Student: The target is the DUF4258 domain-containing protein from Candidatus Woesearchaeota archaeon.

Target sequence: MIEISVHARVAMSEDGISEEEINMCLERGELEIKQLVQEEMRYGKQLEFKDKTIMVIYTYRKEGTRVITAYLIRRKKWQQNK

Starting antibody Fv: VH: QVQLQESGPGLVKPSETLSLTCTVSGGSVSDSSYSWGWIRQPPGKGLEWIGSIDYNGNTYYNPSLKSRVTISVDTSKNQFSLKMNSMTAADTAVYYCARAQQLYDEDILLPIHGPIDYWGQGTLVTVSS VL: QSALTQPPSVSGAPGQRVAISCTGSSADVRISDEVHWYQQLPRTAPKLLIYGNNKRASGVPDRFSGSQSGTSASLVITGLQPEDEADYFCQSNELPTLGIVFGTGTKVTVL

Tutor: All structures and binding effects discussed here are computed, not measured.

Student: What does H:p.Pro111Tyr do in CDR-H3? I number each chain sequentially, with H: and L: for the antibody's heavy and light chains and no prefix for the target.

Tutor: Predicted binding is improved, making this the running best. Proline lies against Val37 but has no backbone NH to donate. Tyrosine keeps that contact and adds packing and a backbone hydrogen bond with Gln35, so both its ring and its backbone may help.

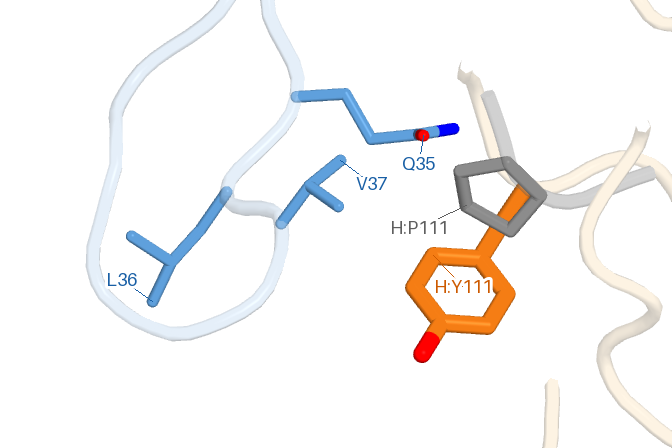
H:p.Pro111Tyr beside Gln35, Leu36 and Val37, with the old side chain gray, the new one orange and target residues blue. The close-ups each come from a single predicted structure, whose polar contacts are dashed; the discussion ignores those that don't recur across predictions.

Student: And its neighbor, H:p.Leu110Gly?

Tutor: Predicted affinity falls sharply. Leucine nestles among Ile33, Gln35, Arg42 and Ile57, whereas glycine only grazes Gln35 and Val37, and the antibody shifts. A partly hydrophobic pocket is probably left empty.

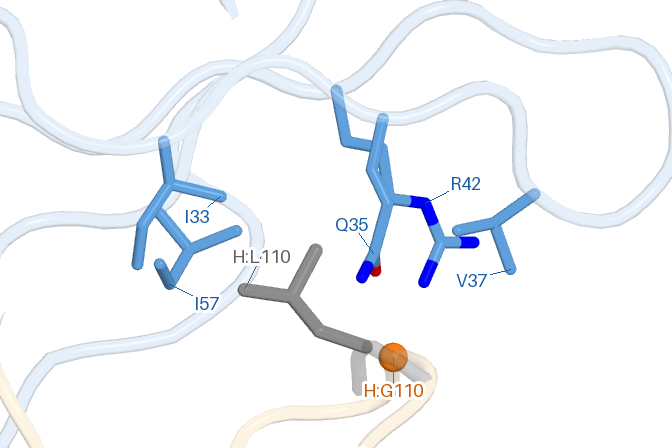
H:p.Leu110Gly with Ile33, Gln35, Arg42 and Ile57.

Student: What about H:p.Tyr55Ser + H:p.Tyr111Pro + L:p.Asp28Asn + L:p.Asp33Glu?

Tutor: Predicted binding is weaker. In CDR-L1, L:Asn28 gains a hydrogen bond to the Arg75 backbone, while H:Ser55 and L:Glu33 make no lasting contact. Restoring H:Pro111 forfeits that position's hold on Gln35, a plausible cause, though this mutant does not isolate it.

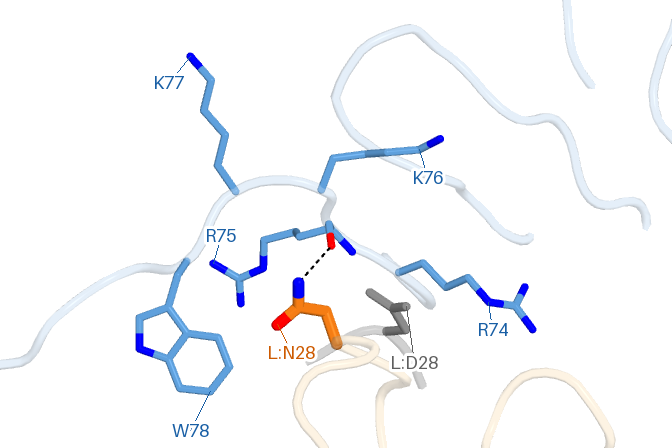
L:p.Asp28Asn with Arg74, Arg75 and Lys76.

Student: How does H:p.Ile108Glu fare in CDR-H3?

Tutor: It is strongly disfavored by the calculation. Both side chains rest against Tyr71, so the contacts alone do not explain this. Holding a carboxylate against the ring may carry a desolvation cost.

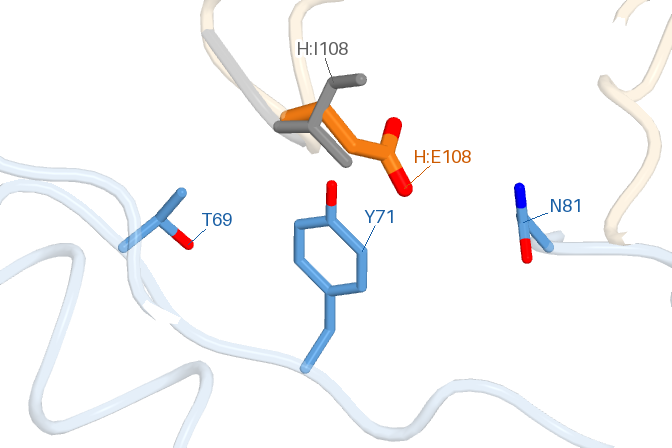
H:p.Ile108Glu with Thr69, Tyr71 and Asn81.

Student: What comes of H:p.Leu109Gly + H:p.Tyr111Pro + L:p.Asp28Asn + L:p.Val29Thr?

Tutor: The modelled interface deteriorates greatly. H:Gly109 keeps the backbone hydrogen bond to Arg42 but loses leucine's packing against His7 and Ile68. H:Pro111 lets go of Gln35, L:Thr29 trades a backbone bond with Lys76 for contact with Ile73, and the antibody moves. No single change can be blamed.

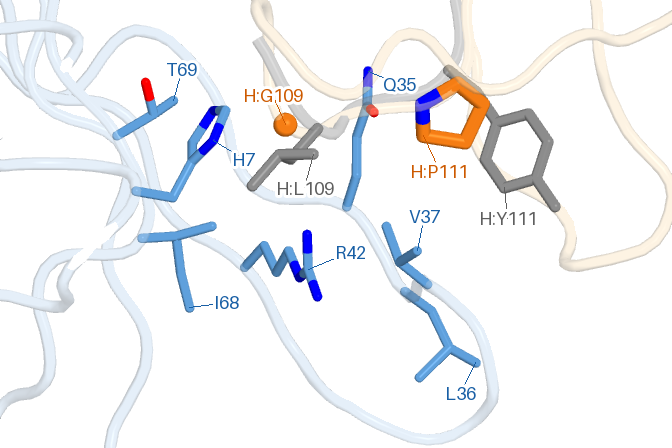
H:p.Leu109Gly + H:p.Tyr111Pro with His7, Gln35, Val37, Arg42 and Ile68.

Student: And H:p.Leu109Tyr?

Tutor: Predicted binding is essentially unchanged, so leucine stays. Tyrosine preserves the His7, Ile68 and Arg42 contacts and reaches Thr69, while H:Asp107 loses its backbone bond to Thr69. The gain and loss may cancel.

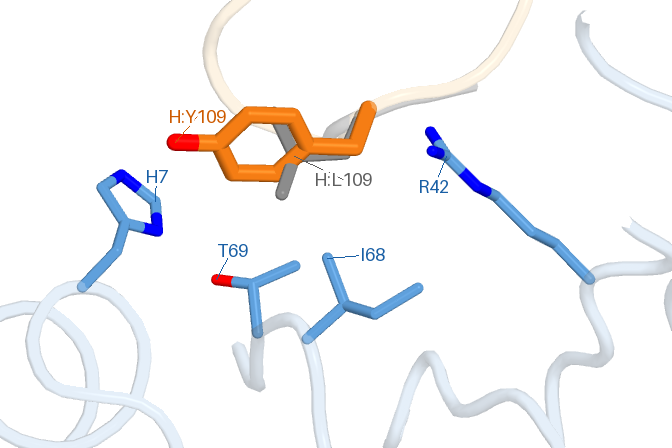
H:p.Leu109Tyr with His7, Arg42, Ile68 and Thr69.

Student: What does H:p.Tyr104Leu do, earlier in that loop?

Tutor: Predicted affinity holds about level, and tyrosine stays. Leucine gives up the hydrogen bond to Arg42 and merely brushes Val37 and Gln38, suggesting that this bond contributes little.

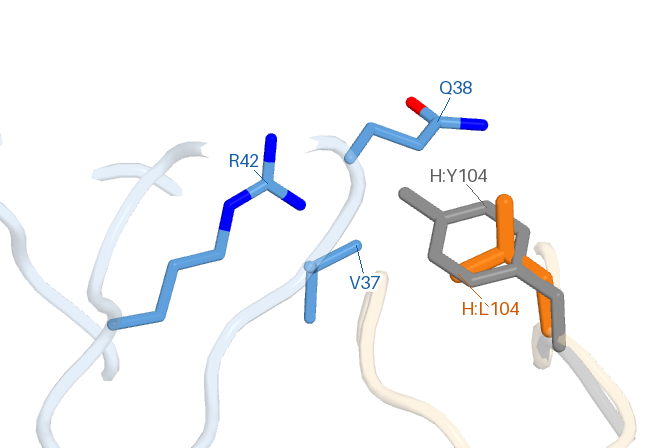
H:p.Tyr104Leu with Val37, Gln38 and Arg42.

Student: How about H:p.Asp107Glu + H:p.Tyr111Pro + L:p.Asp28Asn + L:p.Val29Thr?

Tutor: Predicted binding is reduced. H:Glu107 retains the backbone hydrogen bonds to His7 and Thr69 but lacks aspartate's salt bridge to Lys77. The bonds from H:Tyr111 to Gln35 and L:Val29 to Lys76 also disappear. Any of these losses could matter.

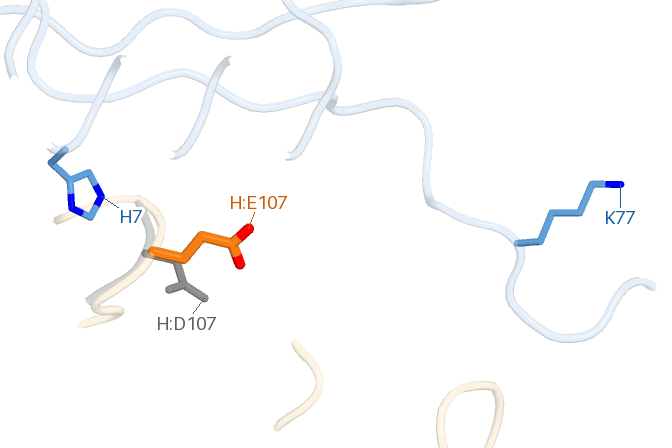
H:p.Asp107Glu with His7 and Lys77.

Student: What happens with H:p.Ile108Gly?

Tutor: Predicted binding is much weaker. Isoleucine's packing against Tyr71 vanishes, the antibody repositions, and L:Arg30 loses its salt bridge to Asp15. Together with the glutamate result, this suggests a need for nonpolar bulk here.

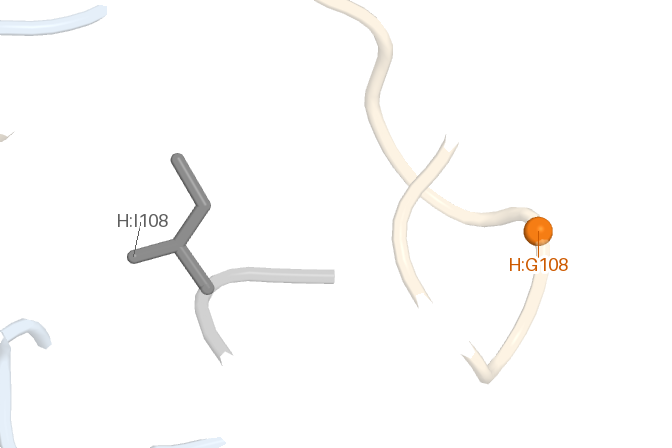
H:p.Ile108Gly, with the old binder overlaid on the new pose.

Student: And H:p.Leu109Ile?

Tutor: Predicted affinity falls steeply. Isoleucine still meets His7, Ile68 and Arg42, but the antibody shifts, separating H:Tyr104 from Arg42 and L:Leu4 and L:Val35 from Trp78. Branching at the beta carbon, which leucine and tyrosine both lack, may strain the loop.

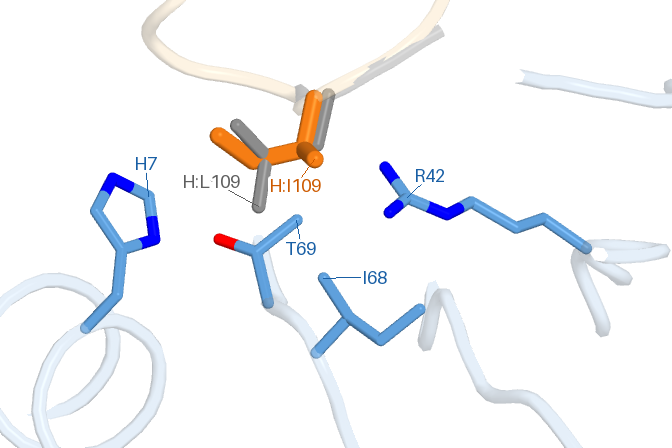
H:p.Leu109Ile with His7, Arg42, Ile68 and Thr69.

Student: What is the effect of H:p.Leu110Tyr?

Tutor: Predicted binding is greatly reduced. Tyrosine keeps Ile33 and Ile57 and hydrogen-bonds to Tyr71, but loses Gln35 and Arg42. The salt bridge from L:Arg30 to Asp15 also breaks. The pocket seems sized for leucine, with glycine too small and tyrosine too large.

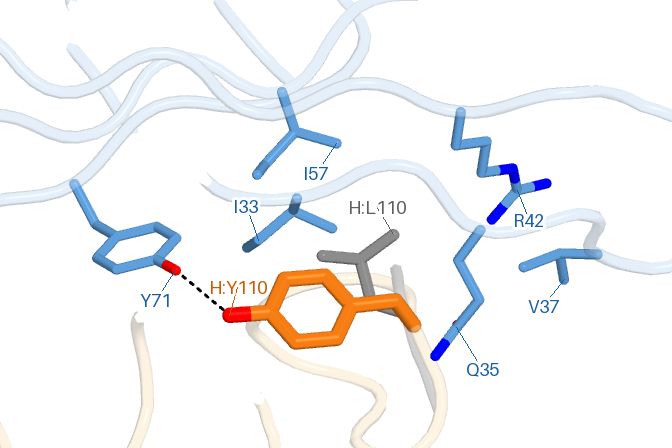
H:p.Leu110Tyr with Ile33, Gln35, Arg42, Ile57 and Tyr71.

Student: What about H:p.Tyr55Arg in CDR-H2?

Tutor: Predicted binding is stronger, and this mutant becomes the running best. Neither residue touches the target consistently, and the antibody settles differently, shedding a bond to Thr69 and packing against Trp78. The contacts do not explain the gain.

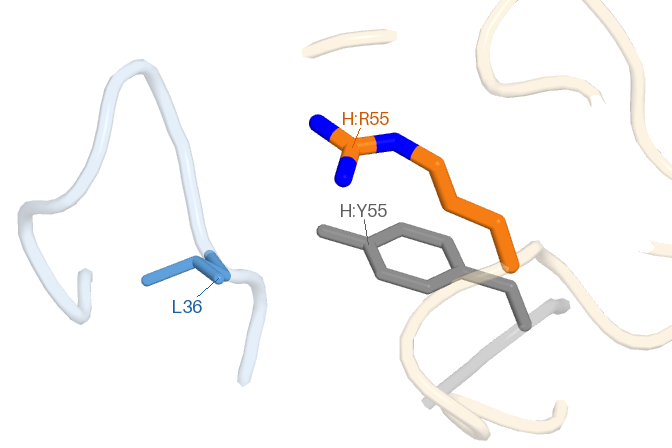
H:p.Tyr55Arg with Leu36.

Student: How does L:p.Ala27Arg + L:p.Asp28Asn + L:p.Ile31Thr + L:p.Leu98Tyr fare?

Tutor: Predicted affinity rises, and all four changes join the running best. In CDR-L3, L:Tyr98 keeps leucine's contact with Ile33 and adds packing and a hydrogen bond with Tyr71. L:Arg27 and L:Thr31 make no lasting contact, and L:Asn28 only skims Arg74. As the pose adjusts, H:Asn58 engages Gln35 and Leu36, while L:Arg30 loses its bonds to Leu72 and Ile73. The new tyrosine is a plausible contributor, but no mutant isolates it.

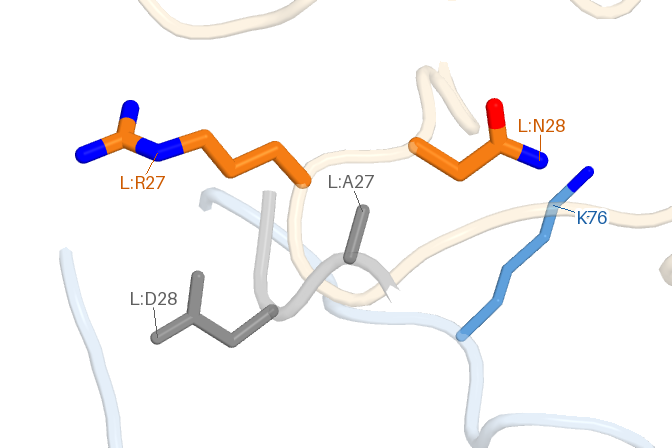
L:p.Asp28Asn + L:p.Ala27Arg near Lys76, with the old binder overlaid on the new pose.

Student: And the reversal L:p.Asn28Asp?

Tutor: Predicted binding is about the same, so asparagine stays. The faint Arg74 contact disappears and the pose moves. Asparagine therefore seems unnecessary for the preceding gain.

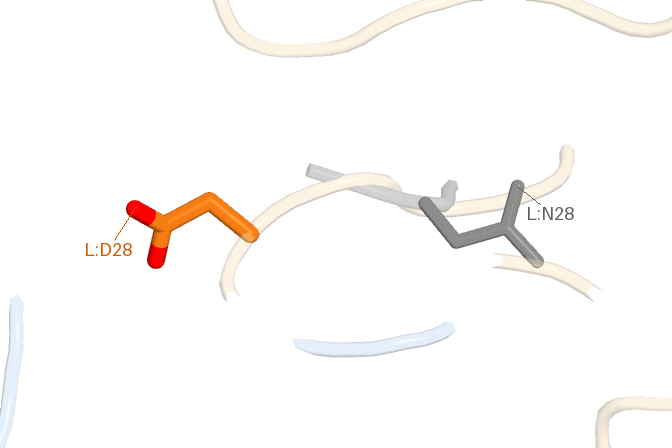
L:p.Asn28Asp, with the old binder overlaid on the new pose.

Student: What does H:p.Asn56Ser do in CDR-H2?

Tutor: The calculation shows no clear preference, and the running best stands. Serine still lies against Leu36 but drops the hydrogen bond to its backbone, which thus appears dispensable.

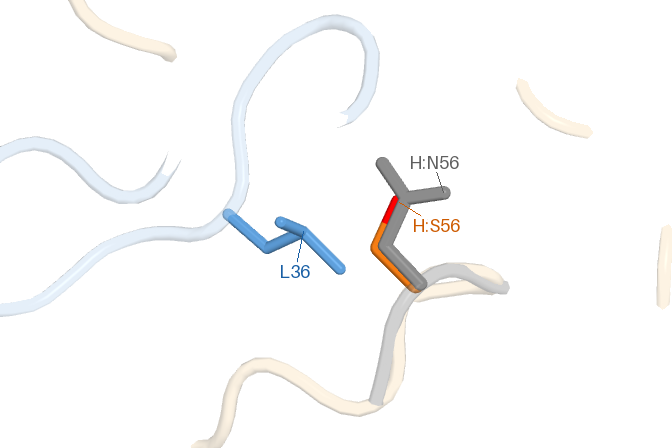
H:p.Asn56Ser with Leu36.

Student: What of H:p.Asn56Arg + H:p.Tyr60Ala + H:p.Ile108Tyr + H:p.Tyr111Lys?

Tutor: The modelled interface deteriorates severely. H:Ala60 and H:Lys111 lack the tyrosines' packing against Gln35. H:Arg56 loses its bond to the Leu36 backbone, although H:Lys111 gains one, and H:Tyr108 still meets Tyr71. The antibody shifts and H:Asn58 disengages. Stripping the packing around Gln35 may be responsible, but the four effects cannot be separated.

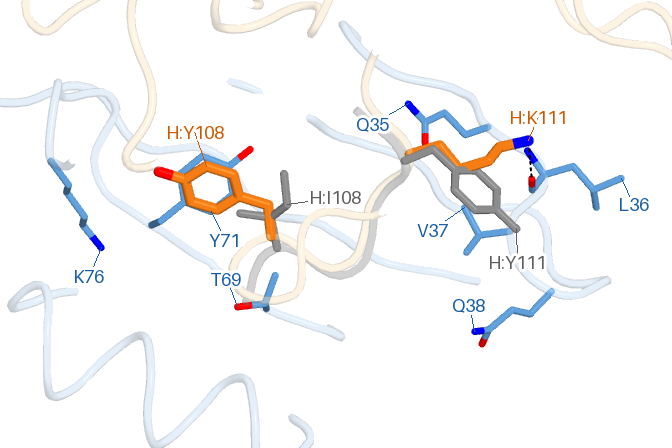
H:p.Tyr111Lys + H:p.Ile108Tyr with Gln35, Leu36, Val37 and Tyr71.

Student: How about H:p.Asn58Asp?

Tutor: Predicted binding is far weaker. Aspartate keeps the Gln35 contact and the bond to the Leu36 backbone but no longer packs against Leu36. The pose changes, and H:Asp107 loses its backbone bonds to His7 and Thr69. A negative charge probably suits this strand less well than a neutral amide.

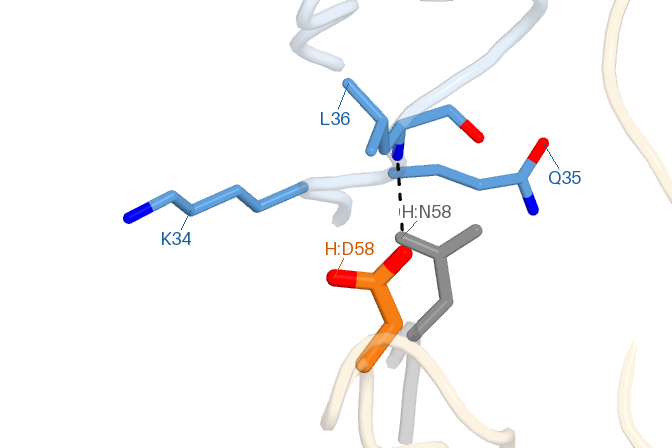
H:p.Asn58Asp with Lys34, Gln35 and Leu36.

Student: And H:p.Glu106Asn in CDR-H3?

Tutor: Predicted affinity is effectively unchanged, so glutamate stays. Either residue only grazes His7, which suggests the charge matters little here.

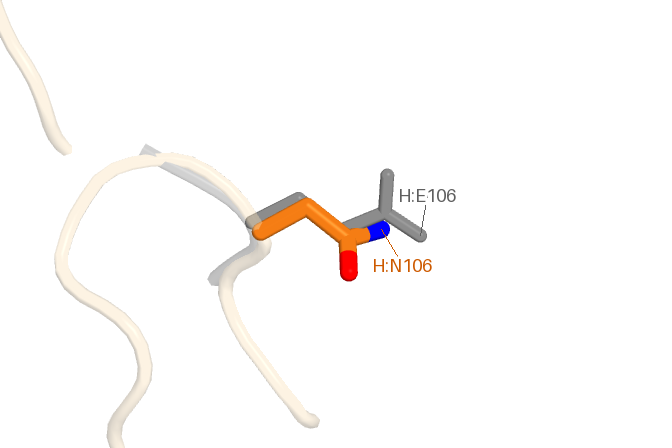
Close-up of H:p.Glu106Asn.

Student: Which design is best overall?

Tutor: The one carrying H:p.Tyr55Arg + H:p.Pro111Tyr + L:p.Ala27Arg + L:p.Asp28Asn + L:p.Ile31Thr + L:p.Leu98Tyr. Its predicted binding is far stronger than the starting antibody's, and its interface is modelled with confidence.

Its sequence: VH: QVQLQESGPGLVKPSETLSLTCTVSGGSVSDSSYSWGWIRQPPGKGLEWIGSIDRNGNTYYNPSLKSRVTISVDTSKNQFSLKMNSMTAADTAVYYCARAQQLYDEDILLYIHGPIDYWGQGTLVTVSS VL: QSALTQPPSVSGAPGQRVAISCTGSSRNVRTSDEVHWYQQLPRTAPKLLIYGNNKRASGVPDRFSGSQSGTSASLVITGLQPEDEADYFCQSNELPTYGIVFGTGTKVTVL

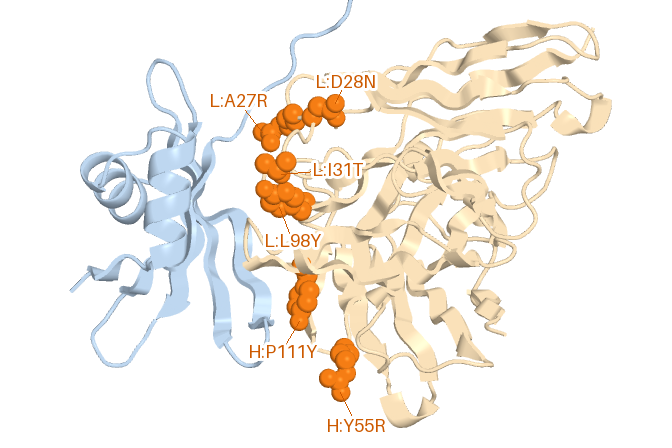
The whole final complex, with the target pale blue, the binder pale orange and side chains that differ from the start as orange spheres.

Student: What does this target want from a binder?

Tutor: The predictions favor a CDR-H3 that lays closely fitted hydrophobic side chains across the target's strands while its backbone bonds to His7, Gln35, Arg42 and Thr69. That means nonpolar H:Ile108 against Tyr71, leucine or tyrosine at H:109 beside His7 and Ile68, H:Leu110 against Ile33 and Ile57, and H:Tyr111 over Gln35 and Val37. In CDR-H2, they favor neutral H:Asn58 beside Leu36 and, for unclear reasons, H:Arg55. L:Tyr98 against Ile33 and Tyr71 is supported only as part of a group, while H:56, H:104, H:106 and L:28 each tolerate the single change tried.

The calculation argues against glycine or glutamate at H:108, beta-branched isoleucine at H:109, glycine or tyrosine at H:110, proline at H:111 and aspartate at H:58. At this core, size, shape and charge appear to matter more than an extra hydrogen bond.